# Fitting a Minibinder to a Bacterial TIGR04076 Family Protein

The site on this bacterial TIGR04076 family protein mixes aromatic rings with charged side chains and exposed loop backbone. A binder has to cover the nonpolar surface while supplying partners for the polar groups that it takes out of water.

Target sequence: MYKVKIEVIKTHFDEDLAKEFGVDSVCPMHKVGESFISLGFDKPQGFCDEAWKAIYQYVFALAHSDRENVFYFKDWIKKPGIAINSCNDGIRPVIFKLTRLDSKAQIDDFYKE

Starting binder, 68 residues: SMSKEEQIEKVKSMSKEELDEYLKNSSGPILDAYEMNKKEGYTPRQIAKPVLHYLGFSDSELAELRKN

In silico complex, binder last:
């Protein structure tokens, strides 16, 4: 399977919802310019647990396809081997660029006999 | 529905041939994982690891159950 790069490319902040629900800042977990490497199946060290729950299936799909158009939304993303996803925060989401790398990961046995 | 523990025990109890048949008859991203990693020379038991991660199992859950 291919390794996948996860880059923090943008943060959002919905001012109206933030004011209503008492959110004072953009996401404290990640900032623009951070990057991480997944082996195609694992959460990288230091990556937000809740963001991982939002994006891990897209990481997996990129890791296991040689195709340009991995996702059913191919008409929305015209760049090969890339996905754009957010975490599940509805007020201050973080936007990630996922890139399938040319390098491959090694897989251990699930269970040794 | 089957619990995470029951799913792990099911996978642990499968022979190489049973696990290959199970993965081969999957669909979507799991089938993609089977086909790609099989071509790369990985065994069904090796391929099961990324597949279990796709199904929502963590490294700590998998490591804990491997001790038993």
């Amino acid at each position: 399977m291919y390794k996948v790069k996860i880059e923090v490319i943008k943060t959002h902040f919905d001012e109206d919802l933030a004011k209503e629900f008492g959110v004072d800042s953009v996401c404290p977990m990640h900032k623009v310019g951070e990057s991480f490497i997944s082996l195609g199946f694992d959460k990288p060290q230091g990556f937000c647990d809740e963001a991982w729950k939002a994006i891990y299936q897209y990481v997996f799909a990129l890791a296991h396809s040689d195709r340009e158009n991995v996702f059913y939304f191919k008409d929305w993303i015209k760049k090969p081997g890339i996905a754009i996803n957010s975490c599940n925060d509805g007020i201050r989401p973080v936007i990630f660029k996922l890139t399938r790398l040319d390098s491959k990961a090694q897989i251990d046995d699930f269970y040794k006999e | 529905s089957m619990s995470k523990e029951e799913q792990i025990e099911k996978v642990k109890s499968m022979s190489k041939e049973e696990l290959d048949e199970y993965l081969k008859n999957s669909s979507g991203p799991i089938l993609d994982a089977y086909e790609m990693n099989k071509k790369e020379g990985y065994t069904p038991r090796q391929i099961a690891k990324p597949v279990l991660h796709y199904l929502g199992f963590s490294d700590s859950e998998l490591a804990e159950l491997r001790k038993n």

All structures and outcomes here are predictions, and none has been measured. Each step makes swaps in the template, the best design so far, and is judged against it. Swapped residues are the binder's, and three-letter names refer to the target unless marked otherwise.

## 1. Positions 32, 45 and 46

The swaps are aspartate 32 to glutamate, arginine 45 to methionine and glutamine 46 to tryptophan. The aspartate, in helix 3, grazes His64 and Arg67. In helix 4, the arginine rests on Tyr111, while the glutamine meets Asp109 and hydrogen-bonds to the Ile107 backbone.

Predicted engagement of the target wanes sharply. No reliable complex emerges, possibly because polar interface residues give way to greasy ones.

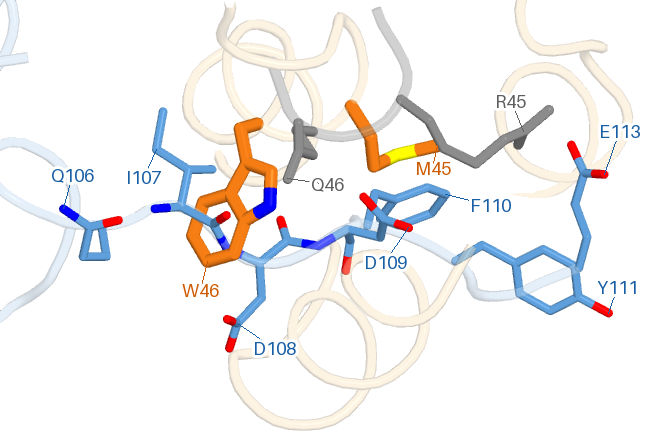
Glutamine 46 to tryptophan and arginine 45 to methionine, overlaid on the earlier pose near Ile107 and Tyr111, with old side chains gray, new ones orange and target residues blue. In every panel, a dashed line is a polar contact in that particular model; the description keeps to bonds found in a majority of the models.

## 2. Positions 37, 50 and 63

This step changes asparagine 37 to histidine, proline 50 to isoleucine and alanine 63 to lysine. The asparagine (helix 3) hydrogen-bonds to His64 and the Met1 backbone, the proline (helix 4) touches Met1, Phe41 and Ile107, and the alanine (helix 5) has no lasting partner.

The prediction classes the mutant as affinity-enhancing, and it becomes the template. The histidine keeps the His64 bond, the lysine stays free, and the isoleucine reaches Phe41, Phe60, Ile107 and Tyr111. Better filling of this aromatic cluster is a plausible cause, though no swap is tested alone.

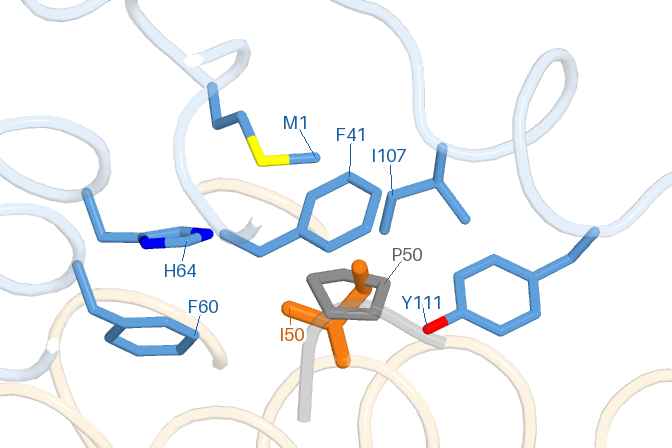
Proline 50 to isoleucine among Phe41, Phe60, Ile107 and Tyr111.

## 3. Positions 36 and 56

Methionine 36 to lysine alters a helix 3 residue lying against Met1, Tyr2, His64 and Ser65. Glycine 56 to serine alters a loop residue that brushes Tyr56.

What the pair produces is much weaker predicted binding. The binder's placement becomes uncertain, perhaps through burial of a charge or loss of glycine's flexibility.

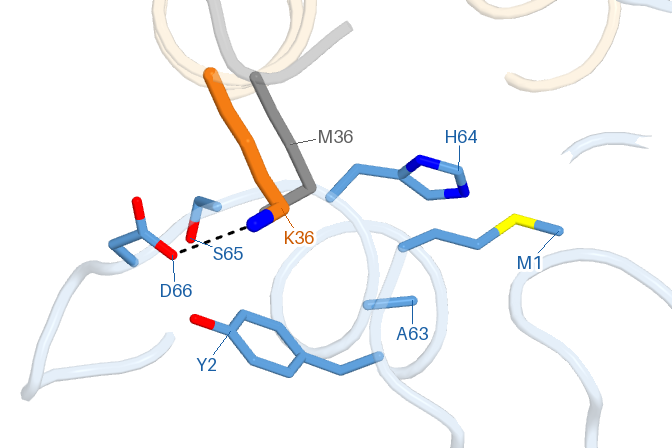
Methionine 36 to lysine beside Tyr2, His64 and Ser65.

## 4. Positions 32 and 42

Next come aspartate 32 to tyrosine and tyrosine 42 to glutamate. The aspartate now forms a salt bridge with Arg67, and the loop tyrosine hydrogen-bonds to Gln106 and covers Ile107 and Asp108.

Modelled engagement falls steeply. No dependable arrangement is found, and losing either the charge pair or the ring's packing could be responsible.

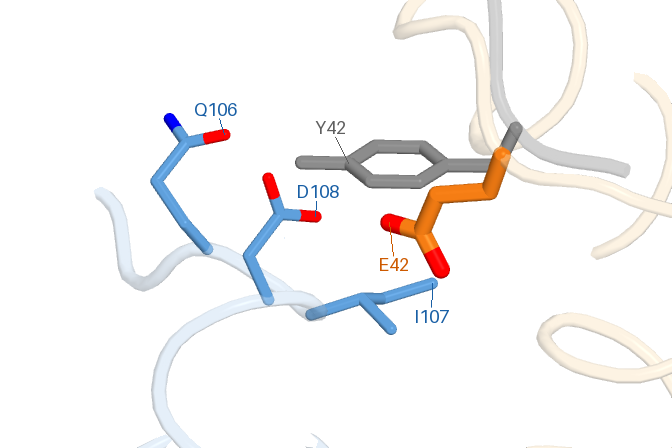
Tyrosine 42 to glutamate, overlaid on the earlier pose near Gln106, Ile107 and Asp108.

## 5. Positions 40 and 67

The swaps are glutamate 40 to leucine and lysine 67 to serine. The glutamate (helix 3) skims Lys104 and Gln106, and the lysine (helix 5) leans on Glu113.

The mutant is computed to be roughly affinity-neutral, so the template stays. Neither new residue holds a contact, suggesting that the old contacts contribute little.

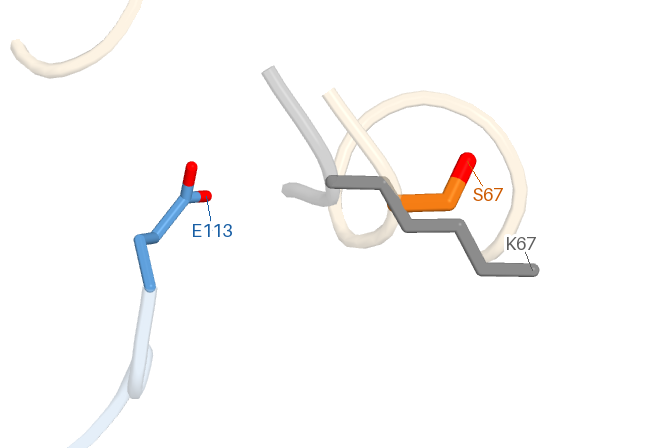
Lysine 67 to serine near Glu113.

## 6. Positions 33 and 54

Alanine 33 to phenylalanine accompanies tyrosine 54 to phenylalanine. The alanine (helix 3) sits against Phe60 and His64. The tyrosine (helix 4) lies on Gln57 and Phe60, its backbone bonded to Gln57.

The expected result is far weaker binding. The model cannot place the binder securely; crowding at position 33 seems likely, although the lost hydroxyl may also matter.

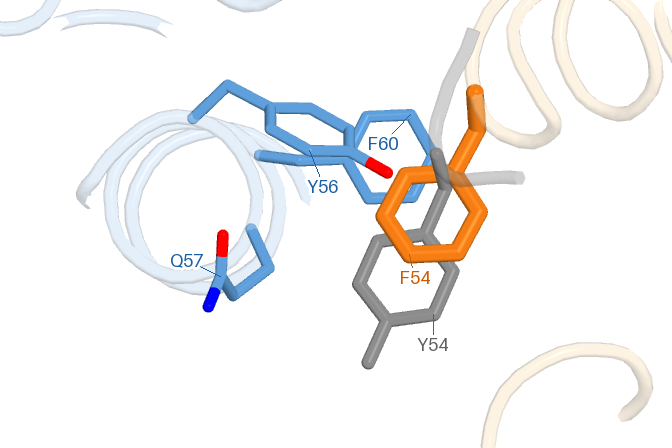
Tyrosine 54 to phenylalanine beside Tyr56, Gln57 and Phe60.

## 7. Positions 33 and 40

Alanine 33 to phenylalanine, facing Phe60 and His64, is now paired with glutamate 40 to isoleucine, near Lys104 and Gln106.

Predicted engagement drops greatly, leaving no trustworthy complex. The swap shared with step 6 is the main suspect, since a ring needs much more room than a methyl group.

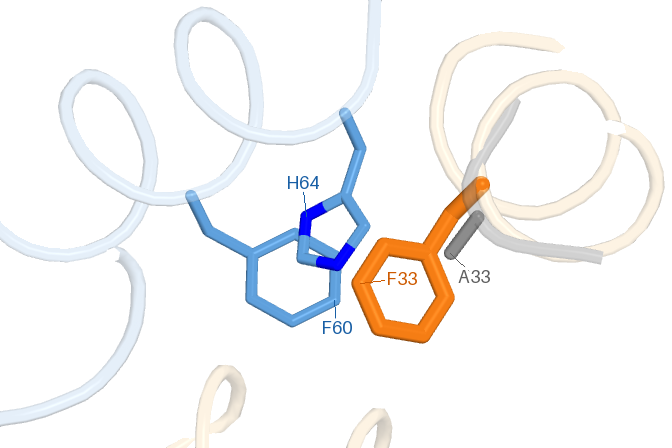
Alanine 33 to phenylalanine, overlaid on the earlier pose against Phe60 and His64.

## 8. Positions 29, 33 and 36

Helix 3 receives proline 29 to alanine, alanine 33 to arginine and methionine 36 to lysine. The proline touches Phe60 and Ala61, and the other two flank His64.

The mutant is classed as strongly affinity-reducing in the model. Its docking is unresolved, perhaps because long cationic side chains suit this close-packed patch poorly.

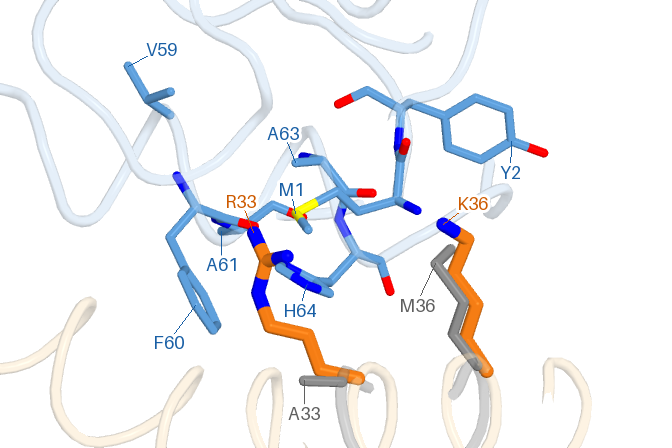
Methionine 36 to lysine and alanine 33 to arginine, overlaid on the earlier pose near Tyr2, Phe60 and His64.

## 9. Positions 40 and 67

Glutamate 40 to histidine, at the edge of Lys104 and Gln106, joins lysine 67 to serine, against Glu113.

What these swaps produce is weaker predicted binding. The serine hydrogen-bonds to Glu113 and the histidine grazes Asp66 and Lys104, but binder Asp32 and Ala33 lose their packing against His64. Only position 40 differs from step 5, so the histidine probably unsettles helix 3.

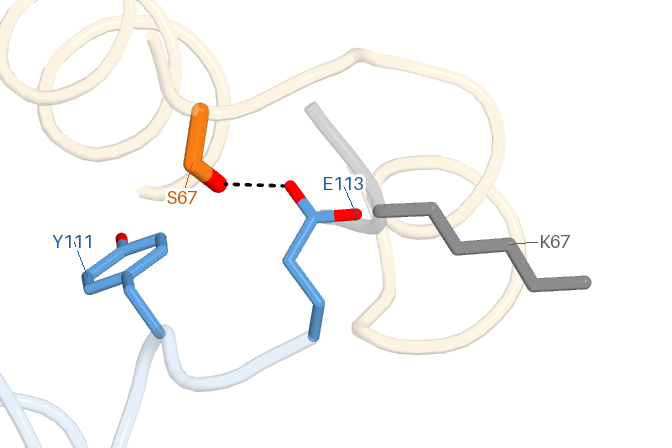
Lysine 67 to serine near Tyr111 and Glu113, with the old binder overlaid on the new pose.

## 10. Positions 40 and 55

The swaps are glutamate 40 to tyrosine and leucine 55 to methionine. The glutamate skims Lys104 and Gln106, and the leucine (helix 4) just reaches Tyr56.

Computed engagement wanes severely. No credible complex forms, which such light contacts do not explain.

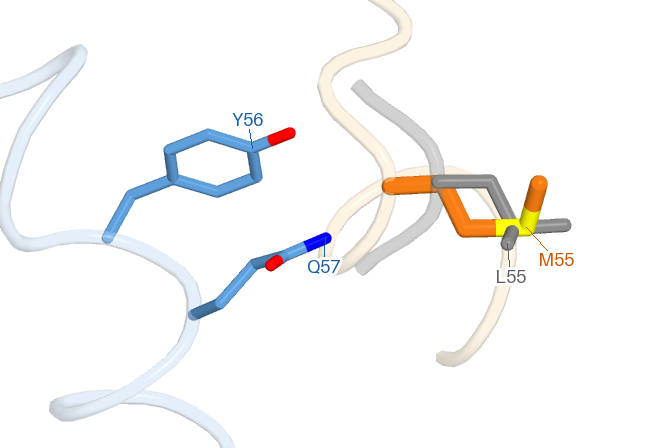
Leucine 55 to methionine, overlaid on the earlier pose near Tyr56 and Gln57.

## 11. Positions 37, 50 and 55

This step makes histidine 37 to threonine, isoleucine 50 to proline and leucine 55 to lysine. The histidine bonds to His64, the isoleucine fills the aromatic cluster, and the leucine borders Tyr56.

The predicted classification is strongly affinity-reducing. The binder finds no clear position, consistent with removing both contact residues introduced in step 2, though the lysine may contribute.

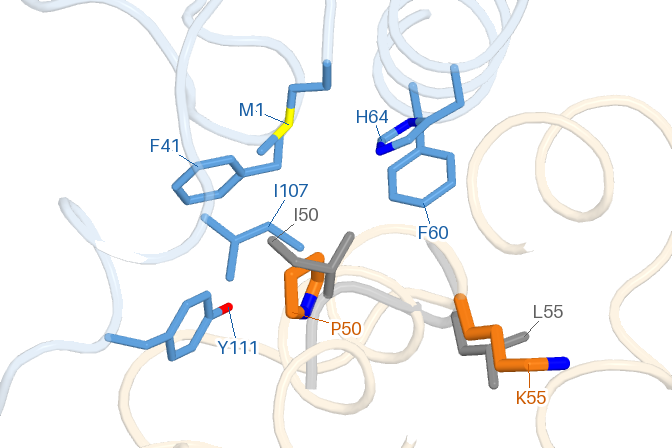
Isoleucine 50 to proline and leucine 55 to lysine, overlaid on the earlier pose with Phe41, Phe60 and Tyr111.

## 12. Positions 36 and 55

Methionine 36 to leucine comes with leucine 55 to phenylalanine. The methionine spans Met1, Tyr2, His64 and Ser65, while the leucine brushes Tyr56.

The pair yields tighter predicted binding and is carried forward. Binder Leu36 lies on His64, Ser65 and Asp66, and the phenylalanine only grazes Tyr56. Binder Ala33 trades packing on His64 for a backbone-to-backbone hydrogen bond, and binder Lys39 gains a salt bridge with Asp66. Helix 3 seems to settle better along this target loop.

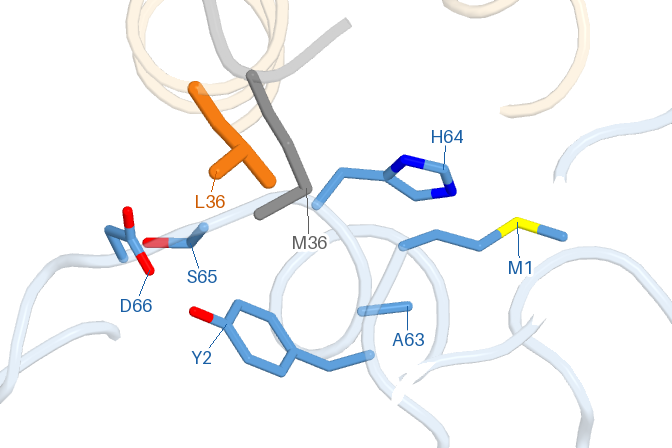
Methionine 36 to leucine beside His64, Ser65 and Asp66.

## 13. Positions 58 and 66

The swaps are serine 58 to threonine and arginine 66 to leucine. The loop serine has no stable partner, while the arginine (helix 5) touches Phe110 and pairs with Glu113.

Predicted engagement intensifies, and both swaps enter the template. The threonine remains free, and the leucine meets Phe110 without the salt bridge. A compact nonpolar neighbor may suit that ring, but the contacts do not establish the cause.

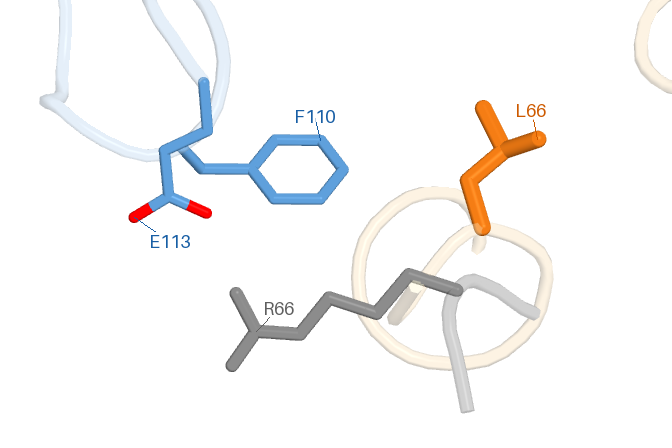
Arginine 66 to leucine near Phe110 and Glu113.

## 14. Positions 32 and 42

Aspartate 32 to phenylalanine accompanies tyrosine 42 to phenylalanine. The aspartate touches Ser65 and pairs with Arg67, and the tyrosine now rests on Ile107 and Lys112.

The model classes the mutant as heavily affinity-reducing, with no settled binding mode. As in step 4, a ring replaces the acid, which suggests that the Arg67 salt bridge matters.

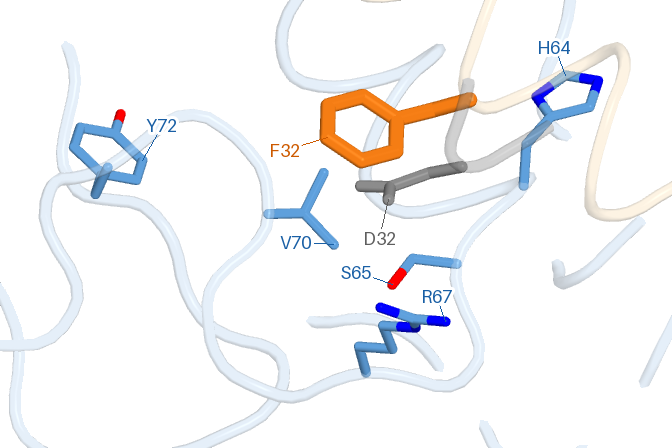
Aspartate 32 to phenylalanine near His64, Ser65 and Arg67.

## 15. Positions 33 and 50

Next are alanine 33 to valine and isoleucine 50 to phenylalanine. Both old residues touch Phe60; the alanine also bonds to the His64 backbone, and the isoleucine meets Phe41 and Tyr111.

What follows is much weaker computed binding. The complex is poorly defined, and either larger side chain could overfill its space.

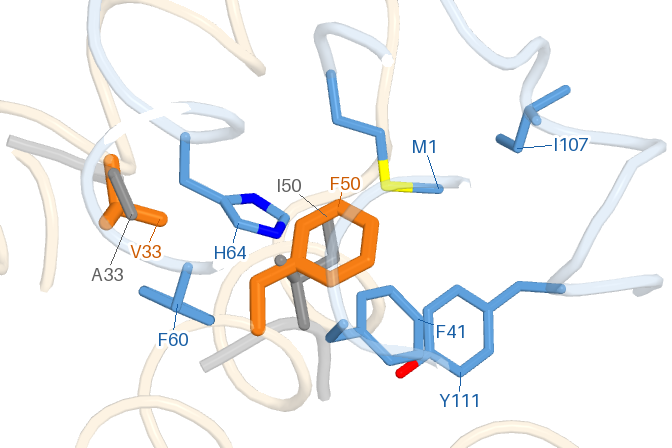
Isoleucine 50 to phenylalanine and alanine 33 to valine among Phe41, Phe60, His64 and Tyr111.

## 16. Positions 29 and 50

Proline 29 to leucine changes the contact with Ala61, and isoleucine 50 to leucine changes the residue amid Phe41, Phe60 and Tyr111.

Modelled engagement declines drastically, without a reliable docking. Leucine matches isoleucine in size, so branching may matter, or the proline may be needed to shape helix 3.

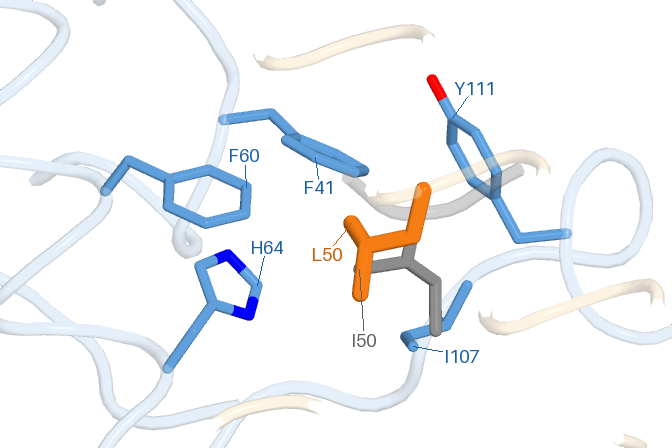
Isoleucine 50 to leucine among Phe41, Phe60 and Tyr111.

## 17. Positions 49 and 63

The swaps are lysine 49 to glycine and lysine 63 to phenylalanine. The first lysine (helix 4) lies along Phe110 and Tyr111 and hydrogen-bonds to the backbones of Phe110 and Glu113. The second now pairs with Asp108 and touches Phe110.

The mutant is predicted to be strongly affinity-reducing. The glycine scarcely reaches Tyr111 and the phenylalanine only skims Phe110, so the target's tail probably loses its anchors.

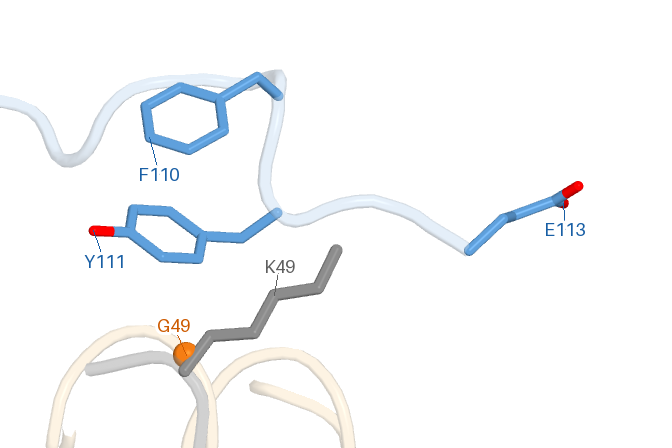
Lysine 49 to glycine near Phe110, Tyr111 and Glu113.

## 18. Positions 28 and 49

Glycine 28 to methionine changes a loop residue without a regular partner. Lysine 49 to valine changes the residue holding Phe110, Tyr111 and Glu113.

Together they produce far weaker predicted binding. The methionine reaches Arg67, while the valine keeps only Tyr111. Taken with step 17, this suggests a need for lysine's length and amino group.

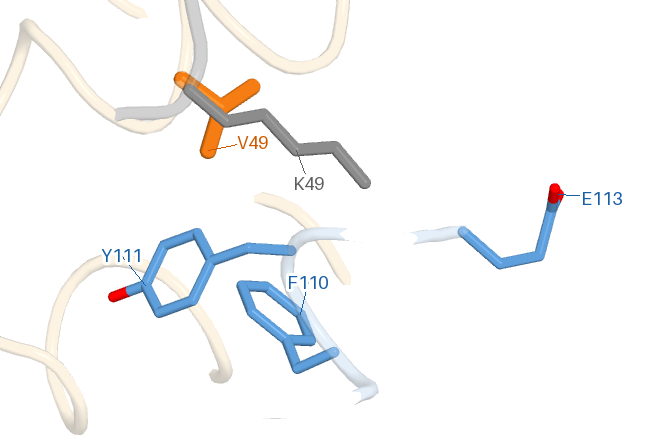
Lysine 49 to valine near Phe110, Tyr111 and Glu113.

## 19. Positions 53 and 63

Histidine 53 to arginine joins lysine 63 to arginine. The histidine (helix 4) touches Phe41 and Phe60 and hydrogen-bonds to Tyr111, while the lysine meets Asp108 and Phe110.

Predicted engagement intensifies, and the variant becomes the template. Binder Arg53 keeps the Tyr111 bond, adding a salt bridge with Asp42 and a hydrogen bond to the Phe41 backbone. Binder Arg63 retains the lysine's partners. The new polar links plausibly help, although the swaps are not separated.

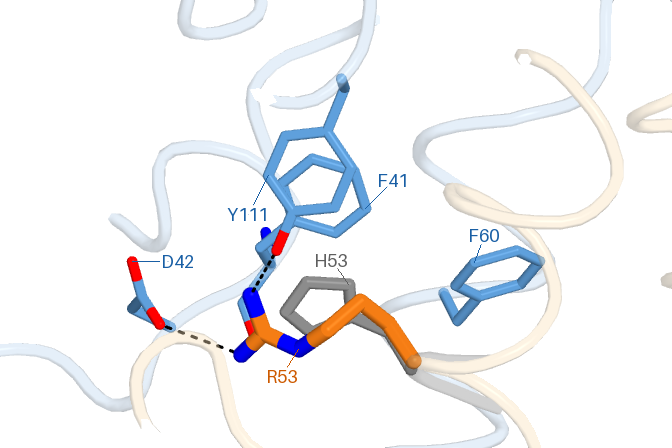
Histidine 53 to arginine among Phe41, Asp42, Phe60 and Tyr111.

## What this target wants

The best design carries the swaps of steps 2, 12, 13 and 19, and is predicted to bind far better than the start, through a confidently modelled interface.

Final sequence: SMSKEEQIEKVKSMSKEELDEYLKNSSGPILDAYELHKKEGYTPRQIAKIVLRYFGFTDSELRELLKN

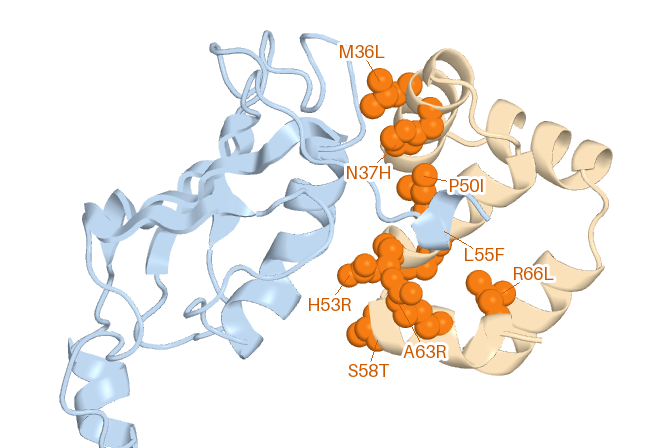
The final complex, with the target pale blue, the binder pale orange and side chains that differ from the start as orange spheres.

The predictions favor a closely fitted nonpolar center: binder Ile50 among the target's Phe41, Phe60 and Tyr111, with binder Ala33 and Tyr54 against Phe60. Along the target loop from His64 to Arg67, they favor an acid at binder position 32, leucine at 36, a hydrogen-bonding histidine at 37 and lysine at 39. Long cationic side chains suit binder positions 49, 53 and 63, where they lie against rings while reaching the Phe110 backbone, Asp42 and Asp108, respectively.

The predictions disfavor enlarging position 33, reshaping 50, shortening 49, or placing a ring at 32 or lysine at 36. Because every step combines swaps, these preferences remain inferences from recurring patterns.